Substitutions in a nanobody designed against a DUF835 protein

The target is a DUF835 domain-containing protein from Thermococcus sp., possibly a single domain of it: MMSLRNRPRSSGRRVVDYRRLPSILKASAGNNLVISRRPPEELEKYGVDYIWVAKVPHPKAIPPSKLHVIEQEVWDRLQREGSNVILDATEYLMIENGVEPTLRFIGKLRDITILHGGEFYVTVSDGLEGRVLSVLRRIVE

The starting nanobody, numbered sequentially along its chain, is the first template: QVQLQESGGGLVQPGGSLRLSCAASGSTISDYLLGWYRQPPGKQREWVATIFSLGSPGYADSVKGRFAISRDNAKNTVYLQMNDLKPEDTAVYYCNADNYQYDSWGQGTQVTVSS

The predicted pose of the binder on its target:
């Protein structure tokens, strides 16, 4: 496993392995908004606000194809209270919308988060292509 | 891809008002993120206002309370109502539409606030 100390010249702390999400949330007391494809049962254990990226009917669910709806829900939530934002659905959104639209969406979420005083994080898996990962880091880091 | 045309700019005295319009053609604006940006003389372009796809607005701190963004989907148009204008509002104002696949910009309309 590559250590965070071996990352390139940036701090490299904002694009993180998806397996670290539980420990990040346990260590990060307070205001986090998680946009994730993980089941609500798991997210509710962490006691965080969340948007579930899913195609099924559910009060917290927004379909992956509805990037505009996800973006406005993030905006509306951050208008009520500033928060860190963690996107834990990157590859799923890329499969559903394409790589470029997802990268543009990620940039807009980052901008919204920073505008409201929060920090923006993205989880990735081992399967993300290296060129895409490099672009993602330039957007987020 | 949507095409955008701004109008409504001009010369106005401090404290005055203007309404900018941005007419869209080639596509409907209903699912677009719509916004206004401005470029003051000798400065970089800066964000002014956004209206999200379901109608929530957002404003830069420098214009909050004085400017109002709105949309009229039937006319395929987005507006910026600018009140209590100040000399520092002098800029070329640009309309933007973004659907995550493409973003489009208008040609700009000049707003000059001068006594």

Every structure and outcome here is a computational prediction, and none comes from an experiment.

What does Phe52Tyr do in the binder's CDR2? It is expected to reduce affinity sharply. In the template, the phenylalanine ring rests against the target's Glu71, Gln72, Trp75 and Ile112, while the variant cannot be placed reliably. Tyrosine adds only a hydroxyl, so this site may lack either the room for it or a hydrogen-bond partner.

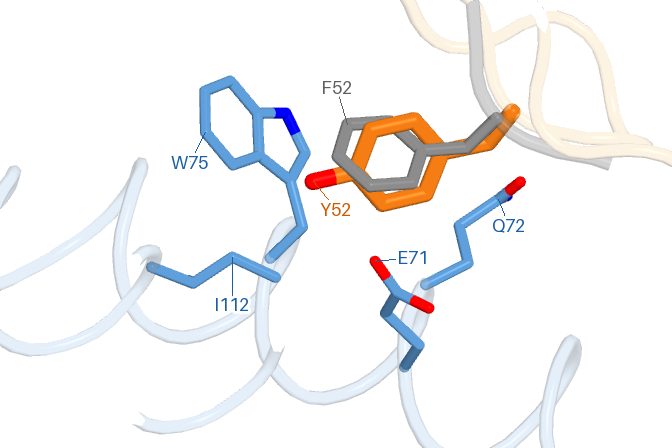
Phe52Tyr beside target Glu71, Gln72, Trp75 and Ile112, with the old side chain gray, the new one orange and target residues blue. Each close-up shows one of several predicted models, with close polar atoms joined by dashes; the text goes by what most predictions agree on, which may be fewer bonds.

How does Gly55Asp/Tyr100Trp fare, with one substitution in CDR2 and one in CDR3? Predicted affinity falls steeply, and the binding position becomes uncertain. The template's Gly55 hydrogen-bonds through its backbone to target Gln72. Its Tyr100 lies against target Leu67, His68, Pro101, Phe105 and Lys108, with a hydrogen bond to Glu71 and a backbone bond to Arg104. Aspartate brings charge and tryptophan a larger ring, and either could be responsible.

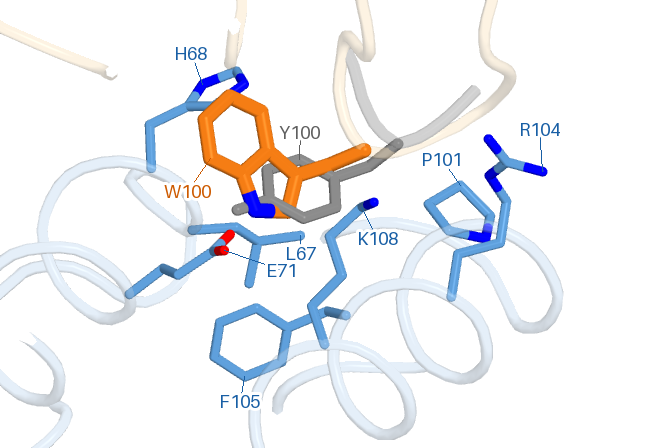
Tyr100Trp with target Leu67, His68, Glu71, Pro101, Arg104, Phe105 and Lys108.

And Asn99Gln/Tyr100Phe, both in CDR3? This is expected to be a much weaker binder, with no dependable pose. The binder's Asn99 has no persistent target contact to lose, whereas phenylalanine lacks the hydroxyl that lets Tyr100 bond to target Glu71. That loss is a plausible cause, though the longer glutamine may also contribute.

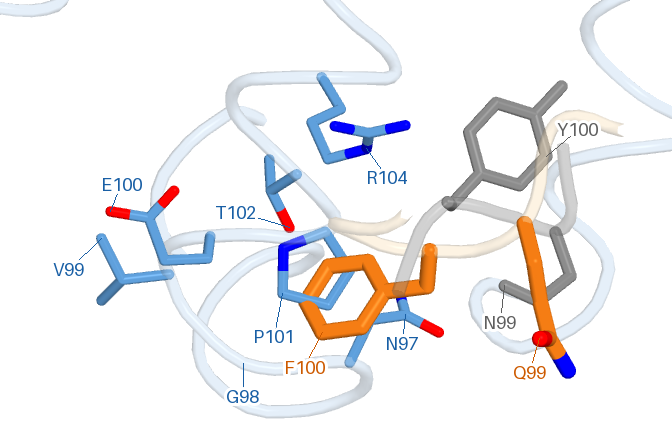
Tyr100Phe and Asn99Gln near target Asn97, Pro101 and Arg104.

What happens with Asn99Ile alone? Predicted affinity drops a long way. Neither side chain keeps a steady hold on the target, so contacts do not explain the result. A branched, nonpolar residue might alter the shape of CDR3 just beside Tyr100.

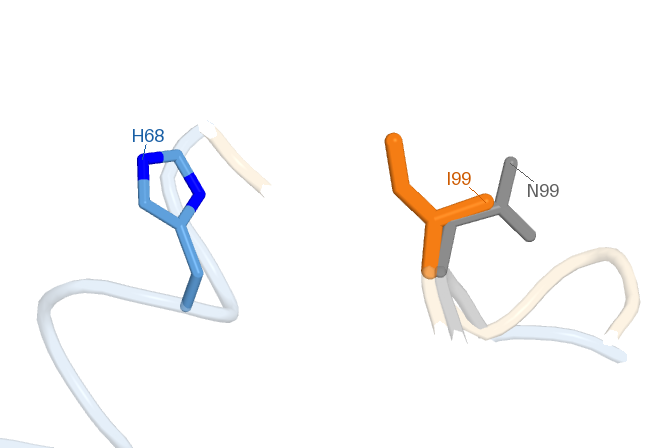
Asn99Ile near target His68.

What of Leu33Phe/Ser56Leu, in CDR1 and CDR2? The pair is expected to reduce affinity greatly and leaves the pose unresolved. The template's Leu33 leans on target Lys108, and its Ser56 hydrogen-bonds to target Gln72 and Asp76. Both replacements are bulkier, and leucine cannot make serine's side-chain bonds, but their effects cannot be separated.

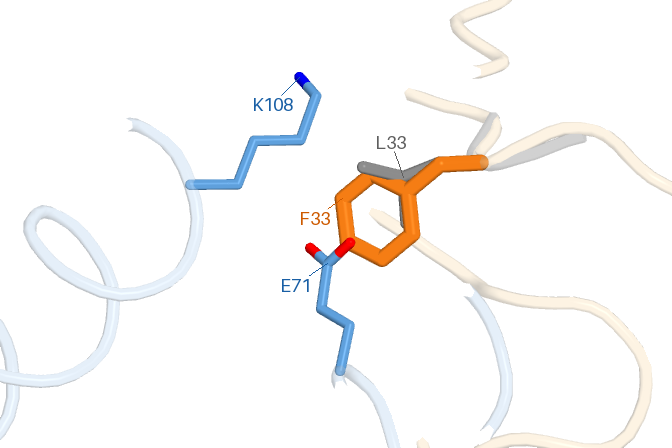
Leu33Phe beside target Glu71 and Lys108.

How does the binder respond to Phe52Lys? It is expected to be a weaker binder. The modelled pose changes: instead of covering target Glu71, Gln72, Trp75 and Ile112, residue 52 touches Ile62 and forms a salt bridge with Glu73. The new charge pair apparently does not make up for the fit of the aromatic ring.

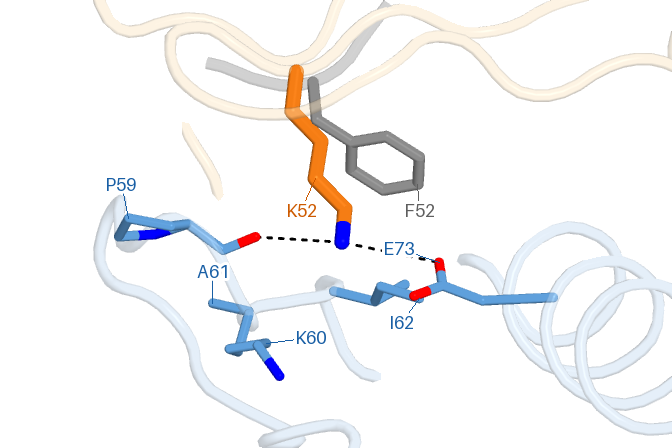
Phe52Lys with target Ile62 and Glu73, the template laid onto the variant's pose.

Where does Tyr32Ser/Ser53Asn lead? Predicted affinity falls heavily, and no clear binding arrangement emerges. In the template, Tyr32 in CDR1 has no lasting target contact, while Ser53 in CDR2 sits against target His68. Asparagine may crowd that spot, or removing the tyrosine ring may loosen CDR1.

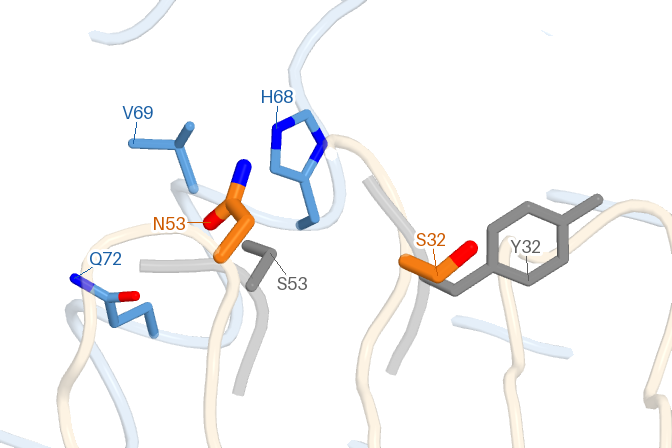
Ser53Asn and Tyr32Ser with target His68, Val69 and Gln72.

What is the effect of Gly55Val? It is expected to reduce affinity severely, leaving the nanobody's placement in doubt. The template's Gly55 reaches target Gln72 with its backbone. Glycine permits tight turns and close approaches that branched valine resists, which may be what this part of CDR2 needs.

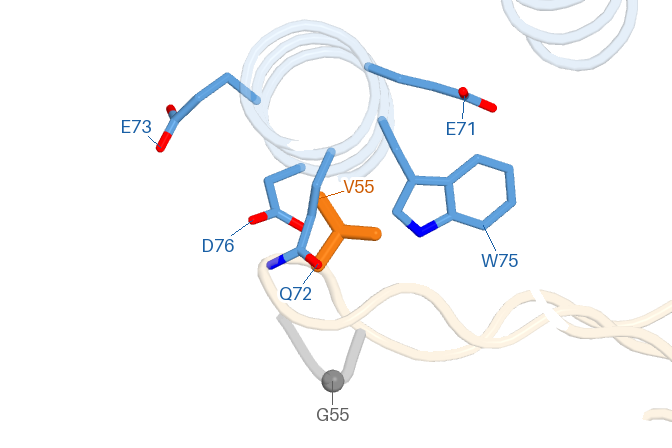
Gly55Val near target Gln72, Trp75 and Asp76.

How about Leu33Tyr/Leu54Gly? The variant is expected to be a far weaker binder and has no trustworthy pose. One substitution puts a large ring where Leu33 meets target Lys108. The other removes the side chain of Leu54, which touches target Val69 and Gln72 and bonds to Gln72 through its backbone. This variant alone cannot tell added bulk from lost packing.

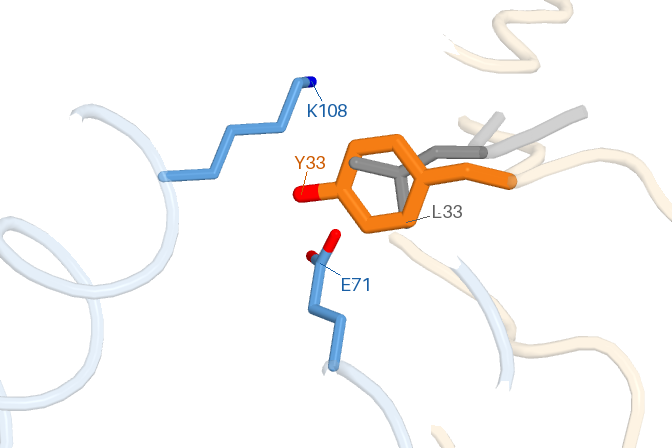
Leu33Tyr beside target Glu71 and Lys108.

What follows from Ser56Gly? Predicted affinity declines sharply, and the complex is no longer well defined. Glycine removes the hydroxyl with which the binder's Ser56 can bond to target Gln72 and Asp76, and it makes the loop more flexible. With no other substitution present, the serine itself appears important.

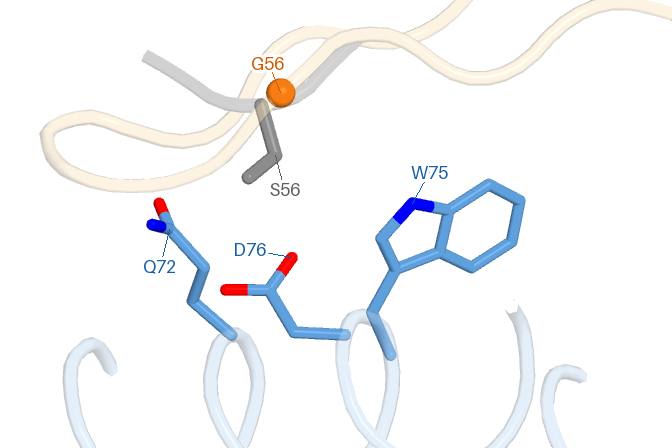
Ser56Gly beside target Gln72, Trp75 and Asp76.

What does Leu54Phe bring? It is expected to reduce affinity by a wide margin, with no reliable docking position. The template's leucine fits against target Val69 and Gln72. A rigid ring is also hydrophobic, but may be too large to let the binder's backbone keep its bond to Gln72.

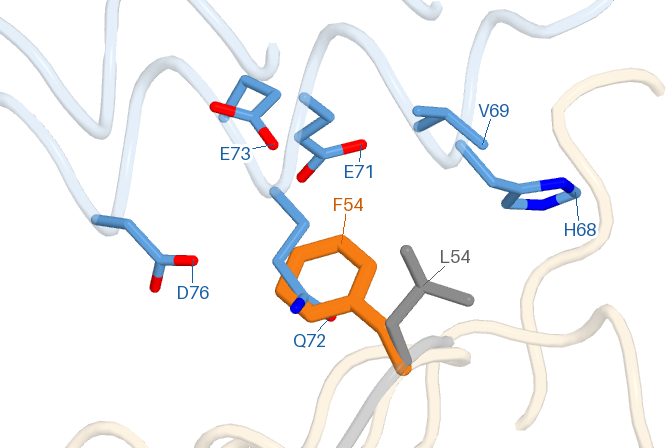
Leu54Phe near target His68, Val69 and Gln72.

How does Ser56Thr/Gln101Asn compare with the template? Predicted affinity is much lower, and the pose is uncertain. Threonine keeps a hydroxyl but adds a methyl group where Ser56 meets target Gln72 and Asp76. Asparagine shortens the binder's Gln101, which touches the target's Pro101. Both substitutions are conservative, which suggests that at least one site depends on precise geometry.

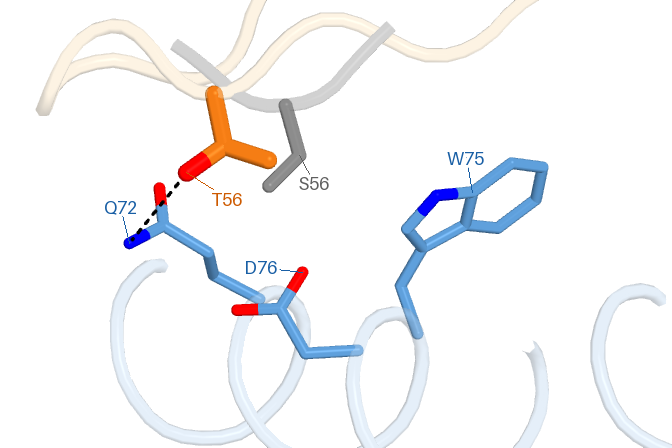
Ser56Thr beside target Gln72, Trp75 and Asp76.

What comes of Leu33Thr/Leu54Gly? It is expected to enhance affinity, and the variant becomes the template. Residue 33 trades its contact with target Lys108 for a hydrogen bond to Glu71. Gly54 gives up leucine's packing against target Val69 and Gln72 but keeps the backbone bond to Gln72, while the binder's Ser56 loses its own bond to that residue.

This variant differs from Leu33Tyr/Leu54Gly only at position 33, so threonine is clearly preferred to tyrosine there, perhaps because it is small enough to fit. How the gain over the previous template divides between Thr33 and Gly54 remains unknown.

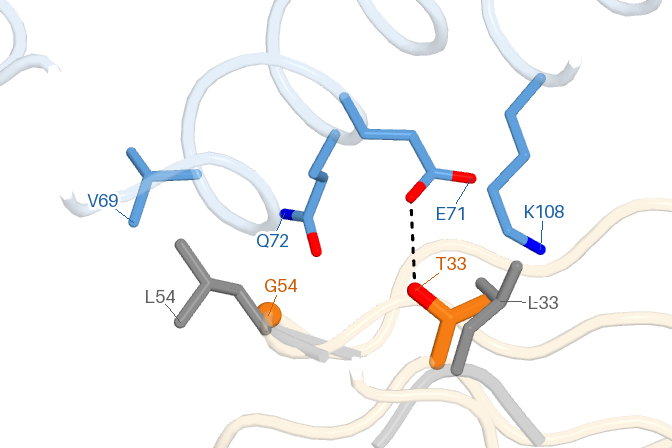
Leu54Gly and Leu33Thr with target Val69, Glu71, Gln72 and Lys108.

On this template, what does Tyr102Glu do in CDR3? Predicted affinity rises, and the substitution is carried forward. The tyrosine only grazes target Arg104 and the glutamate has no steady contact, so the effect seems indirect. The binder's Asp31 exchanges packing against target His68 for a backbone bond to it and gains a salt bridge with Lys66, and the binder's Asp98 gains one with Arg104. Meanwhile, binder Thr33 loses its bond to target Glu71, and framework Trp47 leaves target Leu115. Extra negative charge may suit this basic part of the target.

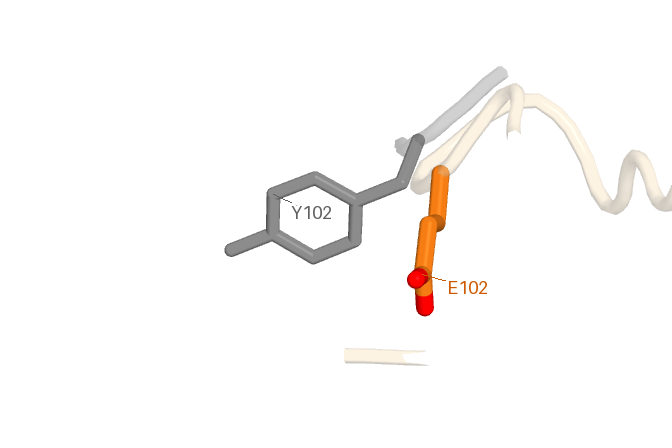
Tyr102Glu, with the template laid onto the variant's pose and no target residue near enough to draw.

What about Pro57Leu/Tyr100Arg? This is expected to be a much weaker binder, and its position on the target is unsettled. The template's Pro57 just brushes target Trp75, though its rigidity may help shape CDR2. Its Tyr100 contacts target Leu67, His68, Glu71, Arg104, Phe105 and Lys108. Arginine would replace that ring with a positive charge near two basic residues, a likely but unproven source of the loss.

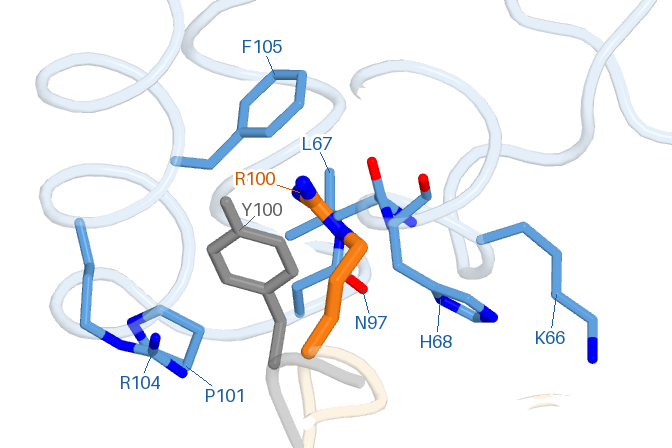
Tyr100Arg near target Leu67, His68, Arg104 and Phe105.

How does Leu34Met in CDR1 turn out? It is expected to enhance affinity, and this variant is the new template. Neither residue makes a steady target contact, so the interface offers no direct explanation. This position usually points into a nanobody's core, where methionine may support the loops differently.

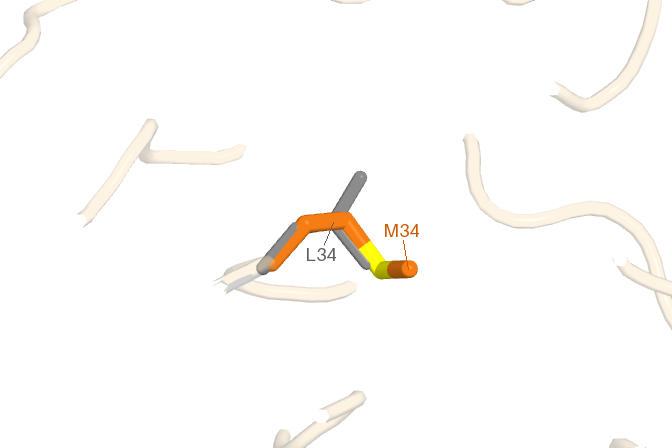
Leu34Met, with no target residue near enough to draw.

What does Ser53Thr change? Predicted affinity falls. In the current template, Ser53 makes a backbone hydrogen bond to target Gln72, and threonine keeps it while adding a second bond to the same residue. The contacts therefore do not account for the loss, although the branched side chain might strain the turn. An additional hydrogen bond need not make a better design.

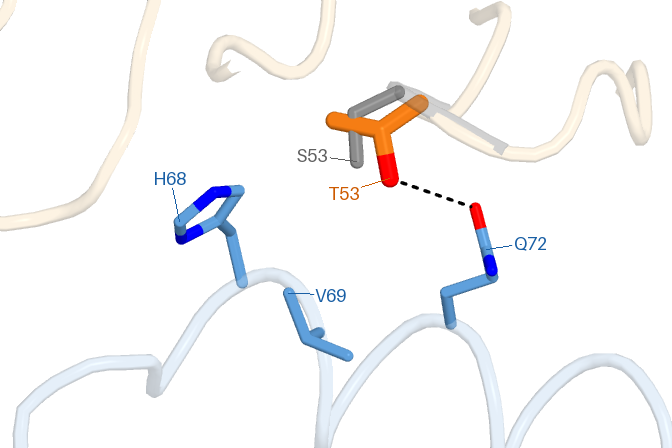
Ser53Thr beside target His68, Val69 and Gln72.

And how does Asp31Ser/Gly55Gln perform? It is expected to reduce affinity considerably, with no convincing pose. The template's Asp31 forms a salt bridge with target Lys66 and hydrogen bonds with His68, and serine cannot supply the charge. Gly55 now makes only slight contact with target Gln72, but glutamine could still disturb the turn, as valine may have done. Either substitution could explain the result.

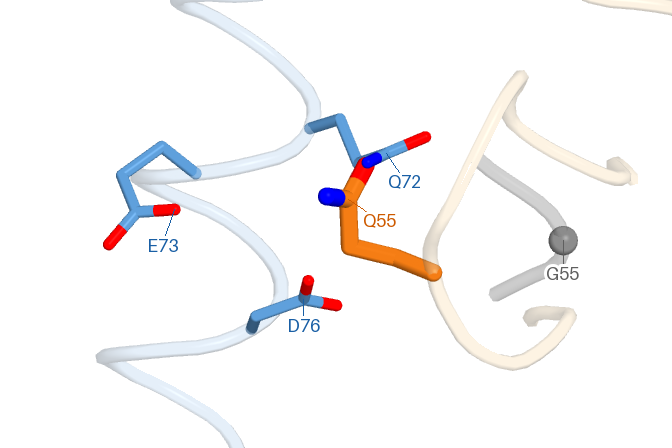
Gly55Gln near target Gln72, Glu73 and Asp76.

The best design overall carries Leu33Thr/Leu34Met/Leu54Gly/Tyr102Glu. It is expected to be a far stronger binder than the starting nanobody, and its interface is modelled with confidence. Its sequence is: QVQLQESGGGLVQPGGSLRLSCAASGSTISDYTMGWYRQPPGKQREWVATIFSGGSPGYADSVKGRFAISRDNAKNTVYLQMNDLKPEDTAVYYCNADNYQEDSWGQGTQVTVSS

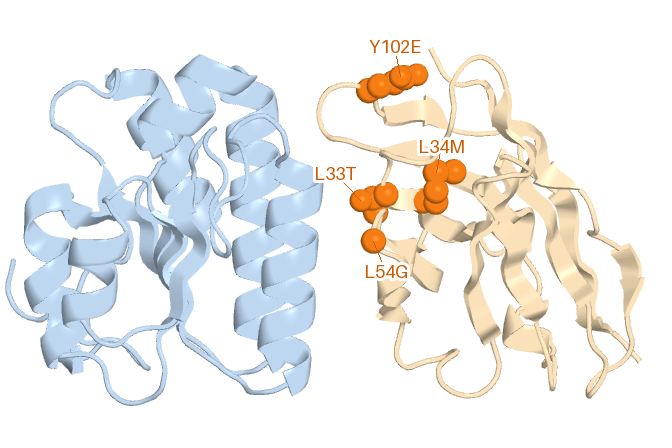
The final complex, with the target pale blue, the binder pale orange and the side chains that differ from the start as orange spheres.

What, then, does this target want from a binder? The predictions favor two aromatic residues set against its largely helical site. The binder's Phe52 covers target Glu71, Gln72 and Trp75, and neither tyrosine nor lysine serves as well. The binder's Tyr100 lies among target Leu67, His68, Arg104, Phe105 and Lys108 and hydrogen-bonds to Glu71. Every variant replacing it fares poorly, although each also carries a second substitution. Beside it, the binder's Asn99 touches target His68 in the final model and is preferred to isoleucine.

In CDR2, the predictions favor small residues that let the backbone approach the target. Binder Ser53 and Gly54 make backbone bonds to target Gln72, Gly55 probably permits the turn, Ser56 bonds to target Asp76, and Pro57 makes a backbone bond to target Trp75. Acidic residues suit the target's basic side chains, with binder Asp31 paired to Lys66 and binder Asp98 to Arg104 and Lys108. The binder's Glu102 and Met34 appear to help without steady contact.

The predictions argue against enlarging binder residues 53 to 55, stripping the hydroxyl from Ser56, or placing a large ring at position 33, where compact threonine is favored over tyrosine.